Exploring a minibinder interface on a DUF1642 protein

The target is a DUF1642 domain-containing protein from Pediococcus.

Target sequence: MTKDEYVKKLQKYYDDNKLKNTDSYGEGYTDGLAEALDYAIGLAEKLEEPKKVVIPKFIAIDIKYHKNYGSTLRDVLGSTFDQNVESDVYCWFFAADGDENVRKYISAWDNGYEVEKEKKYRVKLPGMIGDNGQQYISKSMDDKLFACAYRDYLEQEFTKEELEKFPNWVQQLEFEEIEDD

Starting binder sequence: SSAAERSRYAMAILQLVIEFQAEFDRILHRARTLGELTLDEANRLYGQGVARLKARADAVVAQ

Folding the sequences together gives this model.
């Protein structure tokens, strides 16, 4: 039962019974019923699902891999500390906020998770400013790179992973981070 | 807290409301129809019933 379903059932229950308020005896009945139902509705926030932690994509991949392999949470944590000192997961656990990251991993394993949005970038071509403004690295449907001003129908926004696959000279250009809408 | 556990808590509280309303119906009948309770006595019993419902609902959520 969802929070909204619970609240709606309590409101309907009140509505079905409020017609008993026809005299001073009915007023006391209706006032007590309203107080009790308001209290029960106030508890609805405690019935919400726990908030899912937000984790990086590579952590989500790691959790999926280990659950599919049949590993226990204990096996994963123990293996990470002993054998994978160069792994991205190990580095994430031993970062400056590593204790919080371990807690996030455990919560994601037990309670589910949401994946962080990947940041996207436009790549500026320095000094290339035409009549239509700043030009950016653009990718054709044939996977060829070309210069063009911003157009919403062009492929001009890339993740860091996608940028790493471009020629090295592209990676030396200025990246403009795209803000979330 | 699984979806099954949260659904169980919601159903437990709804059941408490049903029991509470049945108690209130009996108090109203005793006061309005049977003349066994004064208005003040009926209102005191309603207040006691509300207090018991709140305590039981809190216990459900605390599990």
């Amino acid at each position: 039962m969802t929070k909204d379903e619970y609240v709606k059932k309590l409101q309907k229950y009140y509505d079905d019974n409020k017609l008993k308020n026809t005299d001073s005896y009915g007023e006391g009945y209706t006032d007590g019923l309203a107080e009790a139902l308001d209290y029960a509705i106030g508890l609805a926030e405690k019935l919400e699902e726990p908030k899912k932690v937000v984790i990086p994509k590579f952590i989500a991949i790691d959790i999926k891999y280990h659950k599919n392999y049949g590993s226990t949470l204990r096996d994963v944590l123990g293996s990470t500390f002993d054998q994978n000192v160069e792994s991205d997961v190990y580095c994430w656990f031993f970062a400056a906020d590593g204790d919080e990251n371990v807690r996030k991993y455990i919560s994601a394993w037990d309670n589910g998770y949401e994946v962080e949005k990947e940041k996207k970038y436009r790549v500026k071509l320095p000094g290339m400013i035409g009549d239509n403004g700043q030009q950016y690295i653009s990718k054709s449907m044939d996977d060829k790179l070309f210069a063009c001003a911003y157009r919403d129908y062009l492929e001009q926004e890339f993740t860091k992973e996608e940028l790493e696959k471009f020629p090295n000279w592209v990676q030396q250009l200025e990246f403009e981070e795209i803000e979330d809408d | 807290s699984s979806a099954a556990e949260r659904s169980r808590y919601a159903m437990a509280i709804l059941q408490l409301v049903i029991e509470f309303q049945a108690e209130f119906d009996r108090i109203l009948h005793r006061a309005r129809t049977l003349g066994e309770l004064t208005l003040d006595e009926a209102n005191r019993l309603y207040g006691q019933g509300v207090a018991r419902l709140k305590a039981r609902a809190d216990a459900v959520v605390a599990q």

All structures and binding effects described here are computed by a model rather than measured.

What happens when the starting binder, our first reference, takes the mutations I13A, F24R, A31V and R32Q? Its Ile13 rests on the target's Tyr6, and Phe24 on Tyr29 and Gly32. Its Ala31 and Arg32 touch target Tyr25, and Arg32 also forms a salt bridge with Asp23.

Prediction: This variant is expected to be a much weaker binder, and the model cannot place it reliably. A charged arginine may suit the flat surface under Phe24 poorly, though any of the mutations could contribute.

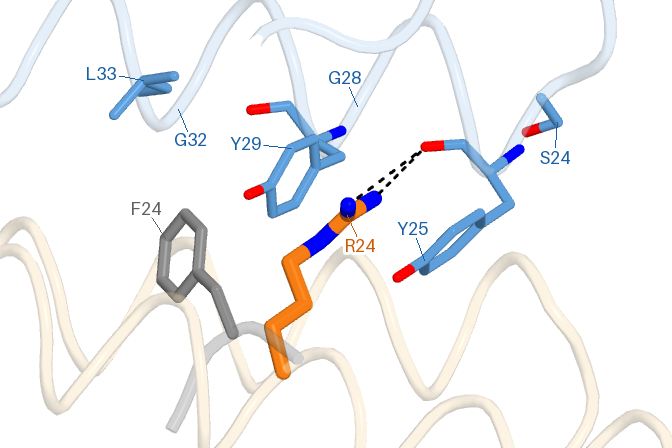
F24R near target Tyr29, Gly32 and Leu33, with the old side chain in gray, the new one in orange and target residues in blue. Only one of the repeated predictions is pictured each time, with dashes for its possible hydrogen bonds; the text goes by what most predictions agree on, which may be fewer bonds.

How does the binder respond to S1R, R6H, I13M and D25L? Ser1 grazes the target's Pro50, Arg6 lies against Leu47 and Glu49, Ile13 meets Tyr6, and Asp25 hydrogen bonds to Tyr29.

Prediction: The combination is computed to be strongly unfavorable. No dependable bound structure emerges, so the contacts cannot tell us why.

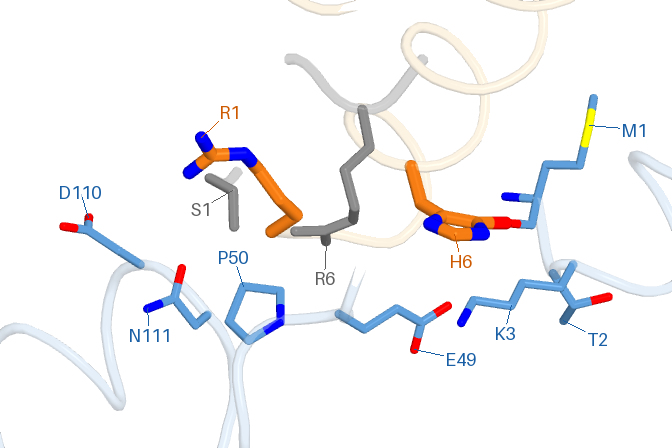
R6H and S1R, with target Met1, Lys3, Glu49 and Pro50.

What about L14N, L39S, Y46W and D58M? Binder Leu14 nestles among target Met1, Tyr6, Lys9 and Leu10. Leu39 touches the target's Ser24 and Tyr25, Tyr46 covers Gly28 and Tyr29, and Asp58 hydrogen bonds to Tyr39.

Prediction: These mutations are predicted to weaken binding greatly, leaving the binder's position uncertain. One plausible cost is putting a polar asparagine into the largely greasy surroundings of Leu14.

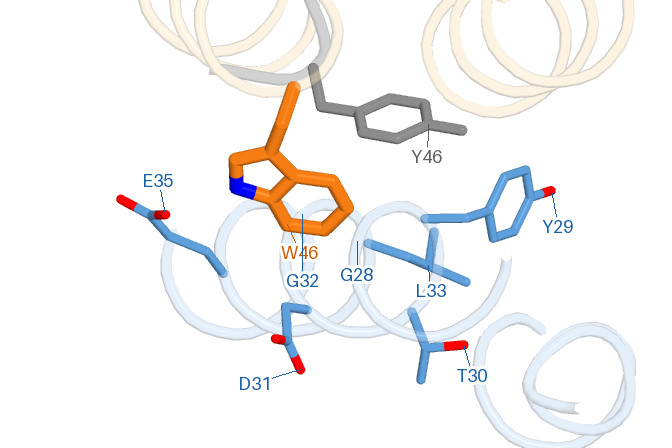
Y46W laid onto the reference pose, near target Gly28, Tyr29 and Gly32.

Does D58E alone make a difference? Binder Asp58 leans on target Tyr39 as well as hydrogen bonding to it, and glutamate carries the same charge one carbon farther out.

Prediction: The mutation is predicted to be deleterious. Glu58 keeps those interactions, while binder Lys54 stops packing against target Glu35 and Ile18 picks up Tyr13. The longer side chain may disturb Lys54, a helical turn away.

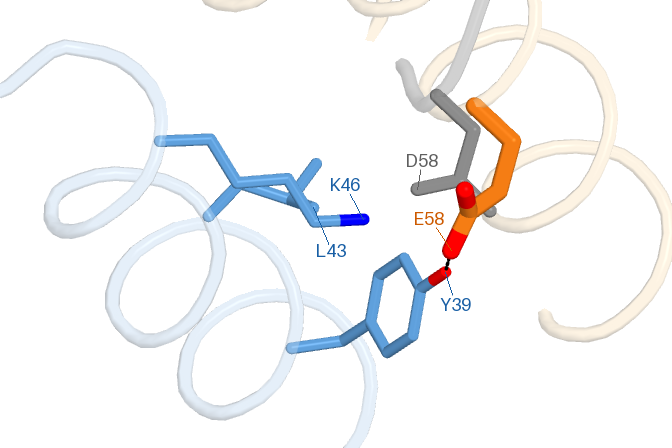
D58E beside target Tyr39, Leu43 and Lys46.

What do R6E, L14Y, D25F and D58F do together? Binder Arg6 contacts target Leu47 and Glu49, and Leu14 sits in the patch around Tyr6 and Leu10. Asp25 and Asp58 hydrogen bond to the target's Tyr29 and Tyr39, respectively.

Prediction: A far weaker binder is expected, with no trustworthy pose. Tyrosine may be too bulky at position 14, but its effect cannot be separated from the charge reversal or the loss of the aspartates.

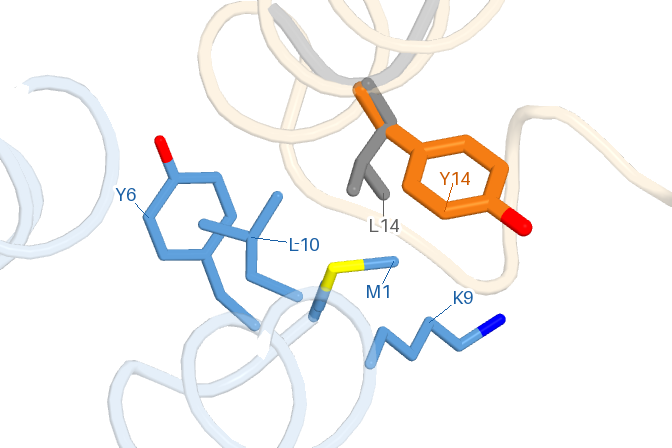
L14Y overlaid on the reference pose, among target Met1, Tyr6, Lys9 and Leu10.

How does S7E fare? The binder's Ser7 makes a hydrogen bond to the backbone of target Met1.

Prediction: This change is predicted to be neutral, and the start remains the reference. Glu7 also bonds to that backbone, which probably explains the tolerance.

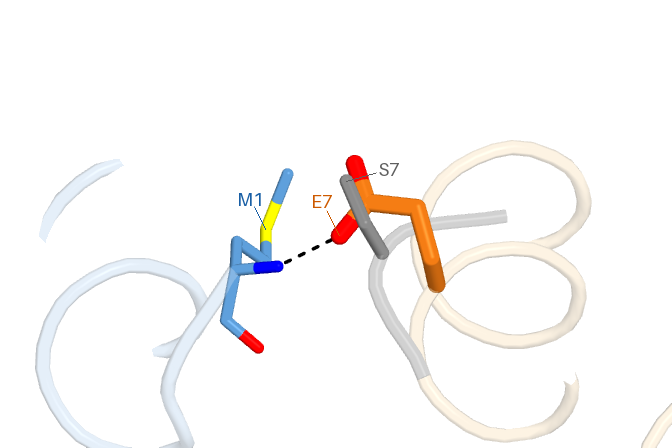
S7E next to target Met1.

What is the effect of A10Y? Binder Ala10 points its methyl group toward the target's Met1, Tyr6 and Leu47.

Prediction: The variant is expected to be a much stronger binder and becomes the reference. Tyr10 keeps those neighbors, reaches target Thr2, Lys3 and Ala44, and hydrogen bonds to Glu48. Binder Arg6 also gains a salt bridge with Glu48. The ring seems to fill space that alanine left empty, with a polar partner waiting at the edge.

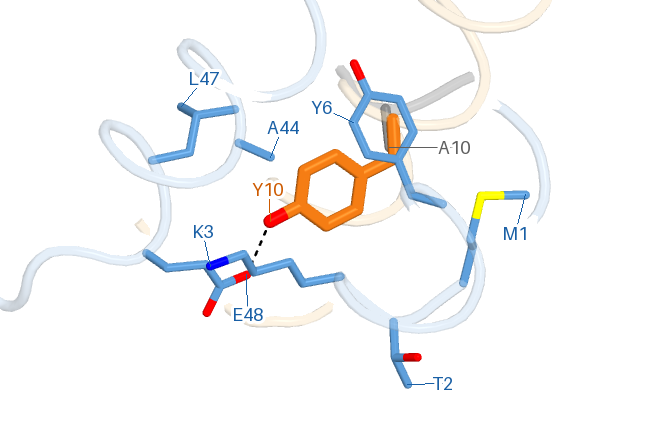
A10Y among target Met1, Lys3, Tyr6, Ala44, Leu47 and Glu48.

With Tyr10 in place, what does Q21S do? In this reference, binder Gln21 hydrogen bonds to target Asn17 and Tyr29.

Prediction: Binding is computed to be about the same, and the mutation is not kept. Ser21 only skims the target's Tyr13, Asn17 and Tyr29. The glutamine's hydrogen bonds may be worth little more than those it could make with water.

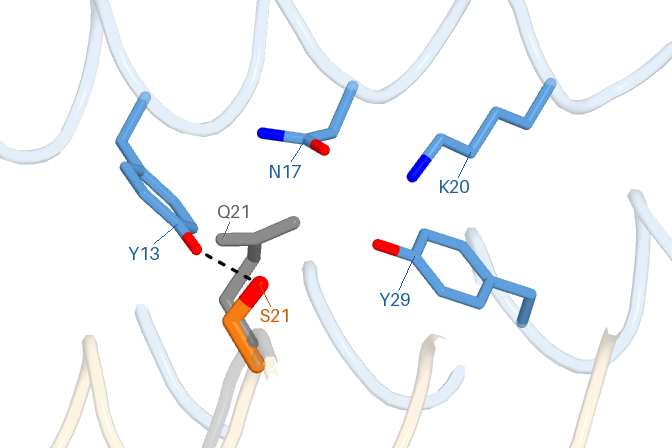
Q21S with target Tyr13, Asn17, Lys20 and Tyr29.

What follows from Y10W, L28M, L37T and V61M? Binder Tyr10 lies between target Met1, Tyr6 and Leu47, bonded to Glu48. Leu28 contacts the target's Lys20, Tyr25 and Tyr29, the loop residue Leu37 brushes Tyr25, and Val61 meets Leu47.

Prediction: The set is predicted to be highly deleterious. Trp10 loses target Thr2, Ala44 and the Glu48 hydrogen bond, and binder Arg6 loses its salt bridge. Met28 retains only target Tyr29 and Thr37 makes no lasting contact, although Met61 adds Leu43. Tryptophan, larger and lacking a hydroxyl, may fit poorly, but the other mutations could share the blame.

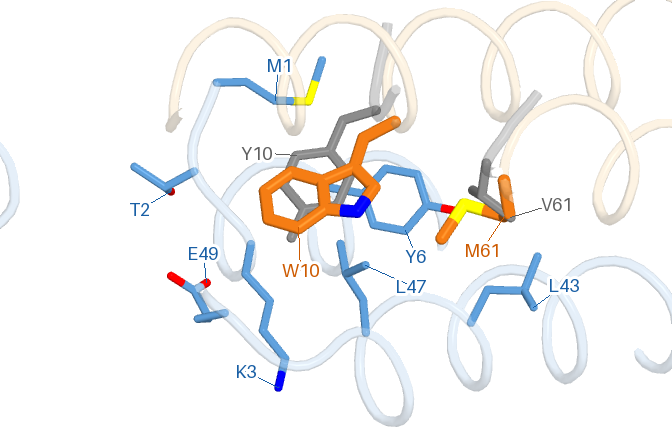
Y10W and V61M, with target Met1, Tyr6, Leu43 and Leu47.

How do R32S, Y46T, K54Y and A57I play out? Binder Arg32 bonds to target Thr22, Asp23 and the Lys20 backbone while resting on Tyr25. Tyr46 covers the target's Gly28 and Tyr29, Lys54 pairs with Glu35 and touches Tyr39, and Ala57 just reaches Leu43.

Prediction: Together they are predicted to weaken binding sharply. Ser32 gives up the polar network, and Thr46 keeps only target Tyr29. Tyr54 packs against the target's Glu35, Ala36 and Tyr39 and bonds to the Glu35 backbone, while Ile57 meets Tyr39. These additions apparently cannot make up for the lost salt bridges and aromatic cover.

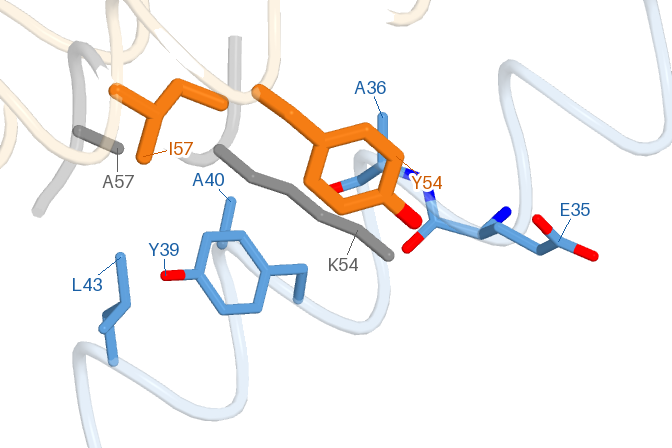
K54Y and A57I near target Glu35, Ala36, Tyr39 and Leu43.

What does L53A do by itself? Leu53, on the binder's second helix, sits against target Ala36.

Prediction: The mutation is computed to be unfavorable. Ala53 has no stable contact with the target, and farther away binder Arg6 loses its salt bridge to Glu48. Because target Ala36 is so small, the binder probably has to supply the bulk that closes the gap.

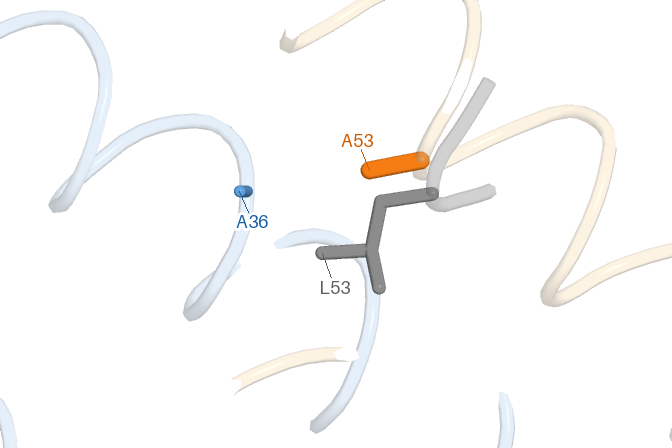
L53A opposite target Ala36.

Where do I13R, L14V, F20N and A57G lead? Binder Ile13 and Leu14 both contact target Tyr6, with Leu14 also reaching Met1, Lys9 and Leu10. Phe20 rests on the target's Leu33 and Ala36, and Ala57 lies at the edge of Leu43.

Prediction: The result is expected to be a much weaker binder, for which the model finds no convincing placement. Losing several hydrophobic side chains probably undermines the interface, and glycine may also loosen the second helix. The individual costs remain unknown.

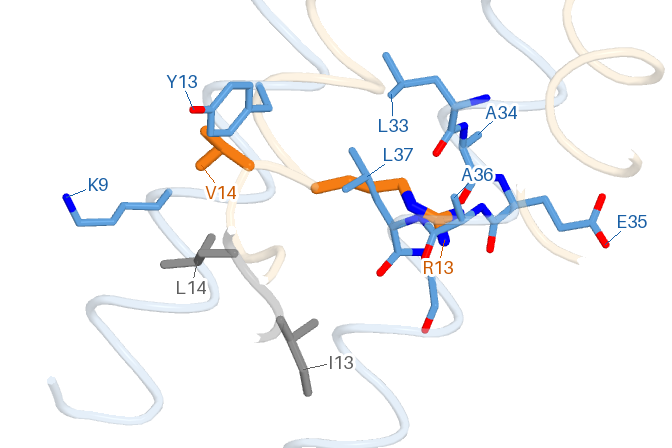
L14V and I13R laid onto the reference pose, with target Lys9, Tyr13, Leu33 and Leu37.

What happens with Y9K, F20L, Q21I and L53F? Binder Tyr9 touches target Leu47, and Phe20 lies on Leu33 and Ala36. Gln21 bonds to the target's Asn17 and Tyr29, and Leu53 meets Ala36.

Prediction: This combination is predicted to strengthen binding, and all four mutations pass into the new reference. Ile21 trades hydrogen bonds for packing against target Tyr13 and Leu33, and Phe53 spans Ala36 and Ala40. Lys9 still touches target Leu47, while Leu20 hardly reaches Ala36. Elsewhere, binder Tyr46 gains a hydrogen bond to the backbone of target Tyr25. Better hydrophobic fit at positions 21 and 53 is a reasonable explanation, though neither mutation is tested alone.

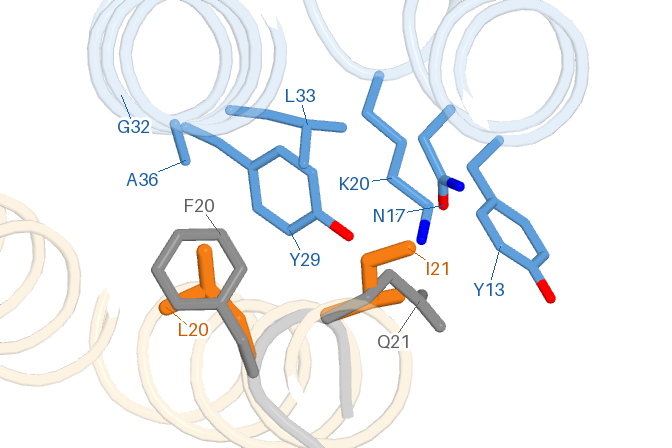
Q21I and F20L near target Tyr13, Asn17, Tyr29, Leu33 and Ala36.

How do R6H, S7F, K9M and Y46W compare with this reference? Binder Arg6 pairs with target Glu48 and, like Lys9, touches Leu47. Ser7 bonds to the target's Met1 backbone, and Tyr46 lies over Gly28 and Tyr29 while bonding to the Tyr25 backbone.

Prediction: The net effect is predicted to be neutral, so the reference stands. His6 hydrogen bonds to target Glu48, Phe7 packs against Met1, and Met9 stays on Leu47. Trp46 covers the target's Tyr25, Gly28 and Tyr29. Both backbone hydrogen bonds disappear, but each position keeps its neighbors, which may be enough to compensate.

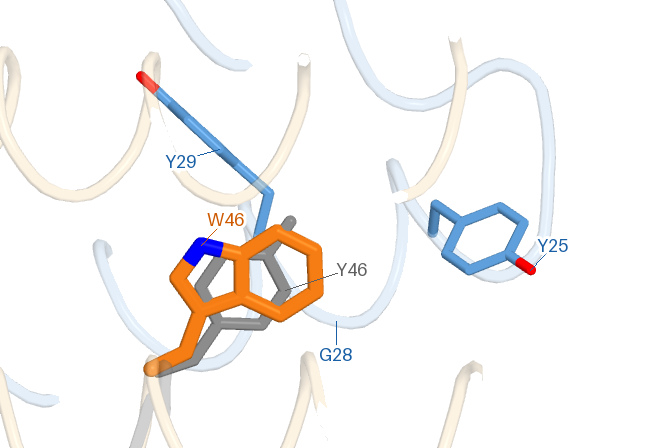
Y46W over target Tyr25, Gly28 and Tyr29.

What does L39E change? Leu39, near the beginning of the binder's second helix, contacts target Ser24 and Tyr25.

Prediction: Computed binding is essentially unchanged, and the leucine stays. Glu39 preserves both contacts and adds a hydrogen bond to target Ser24. That bond may simply repay the cost of drawing a charged group partly out of water.

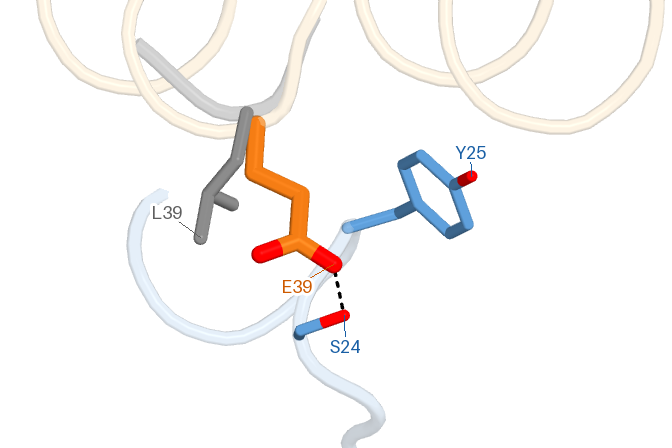
L39E beside target Ser24 and Tyr25.

What if S7E and L39E are combined with L37I and Y46F? Binder Ser7 bonds to the backbone of target Met1, Leu39 meets Ser24 and Tyr25, and Leu37 grazes Tyr25. Tyr46 sits on the target's Gly28 and Tyr29 and hydrogen bonds to the Tyr25 backbone.

Prediction: This variant is computed to be very unfavorable, and its bound arrangement is unresolved. S7E and L39E each look neutral alone, the former in an earlier reference, so suspicion falls on L37I, Y46F or the combination. Phenylalanine lacks the hydroxyl of Tyr46, but the tolerated Trp46 variant also loses that hydrogen bond, so this is unlikely to be the whole story.

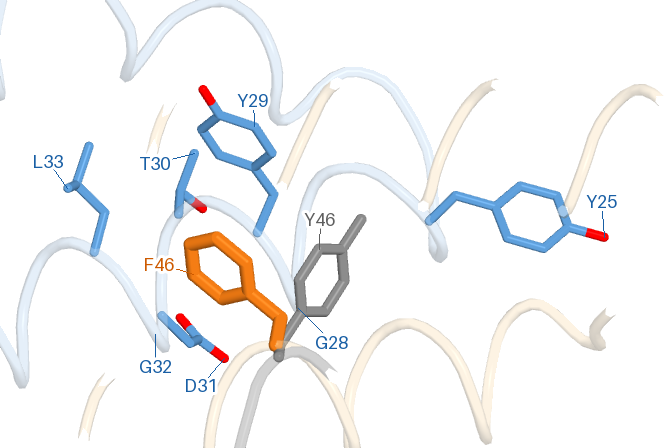
Y46F overlaid on the reference pose, near target Tyr25, Gly28 and Tyr29.

How does D25S affect the interface? Binder Asp25 forms a salt bridge with target Lys20 and a hydrogen bond with Tyr29.

Prediction: The variant is expected to bind about as well as the reference and is not carried forward. Ser25 loses both interactions and only brushes target Tyr29, while nearby contacts shuffle. The aspartate's bonds may be exposed enough to water that they add little.

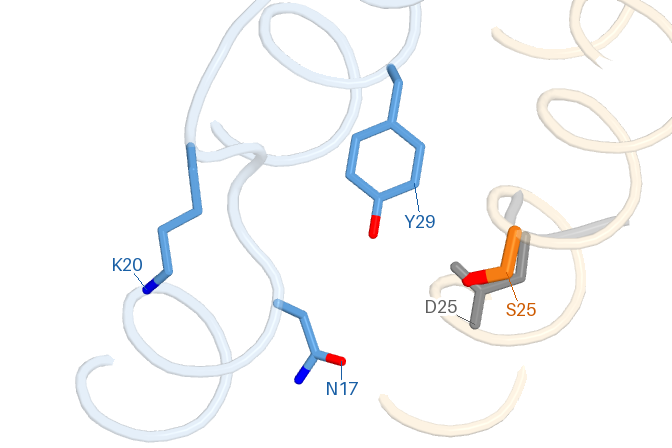
D25S with target Asn17, Lys20 and Tyr29.

What comes of F24V? The ring of binder Phe24 lies across target Tyr29, Gly32 and Leu33.

Prediction: This mutation is predicted to be neutral, and Phe24 is retained. Val24 touches only target Tyr29, suggesting that a smaller hydrophobic side chain suffices here when the rest of the interface is intact.

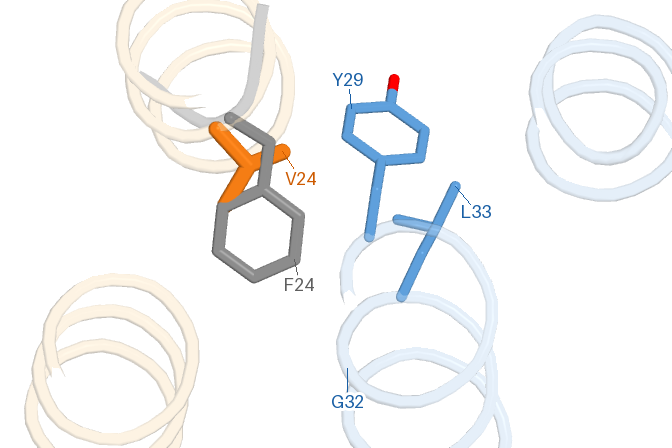
F24V facing target Tyr29, Gly32 and Leu33.

The best design in the series carries A10Y together with Y9K, F20L, Q21I and L53F. It is expected to be a much stronger binder than the start, and its interface is modelled with confidence.

Final binder sequence: SSAAERSRKYMAILQLVIELIAEFDRILHRARTLGELTLDEANRLYGQGVARFKARADAVVAQ

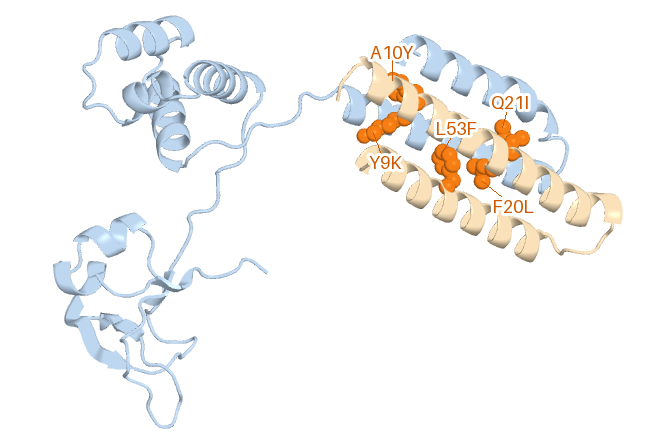
The final complex, with the target in pale blue, the binder in pale orange and side chains that differ from the start as orange spheres.

What does this target want from a binder? Most clearly, the predictions favor tyrosine at binder position 10, filling the space between target Met1, Tyr6 and Leu47 and bonding to Glu48 alongside binder Arg6. They also favor hydrophobic bulk at position 53, opposite the target's Ala36 and Ala40. The best design places Ile21 against target Tyr13 and Leu33, and keeps Ile13 and Leu14 on Tyr6. It also retains an aromatic ring at position 46 over target Gly28 and Tyr29, and salt bridges from Arg32 and Lys54 to target Asp23 and Glu35. Support for these latter choices comes only from grouped mutations. At position 58, aspartate is preferred to glutamate beside target Tyr39.

Binder positions 7, 24, 25 and 39 each accept a single substitution with little predicted effect, though tolerance alone does not guarantee tolerance in combination. The predictions argue against shrinking position 53 to alanine and, less directly, against tryptophan at position 10 or polar and charged side chains at the hydrophobic positions 13, 14, 20 and 24.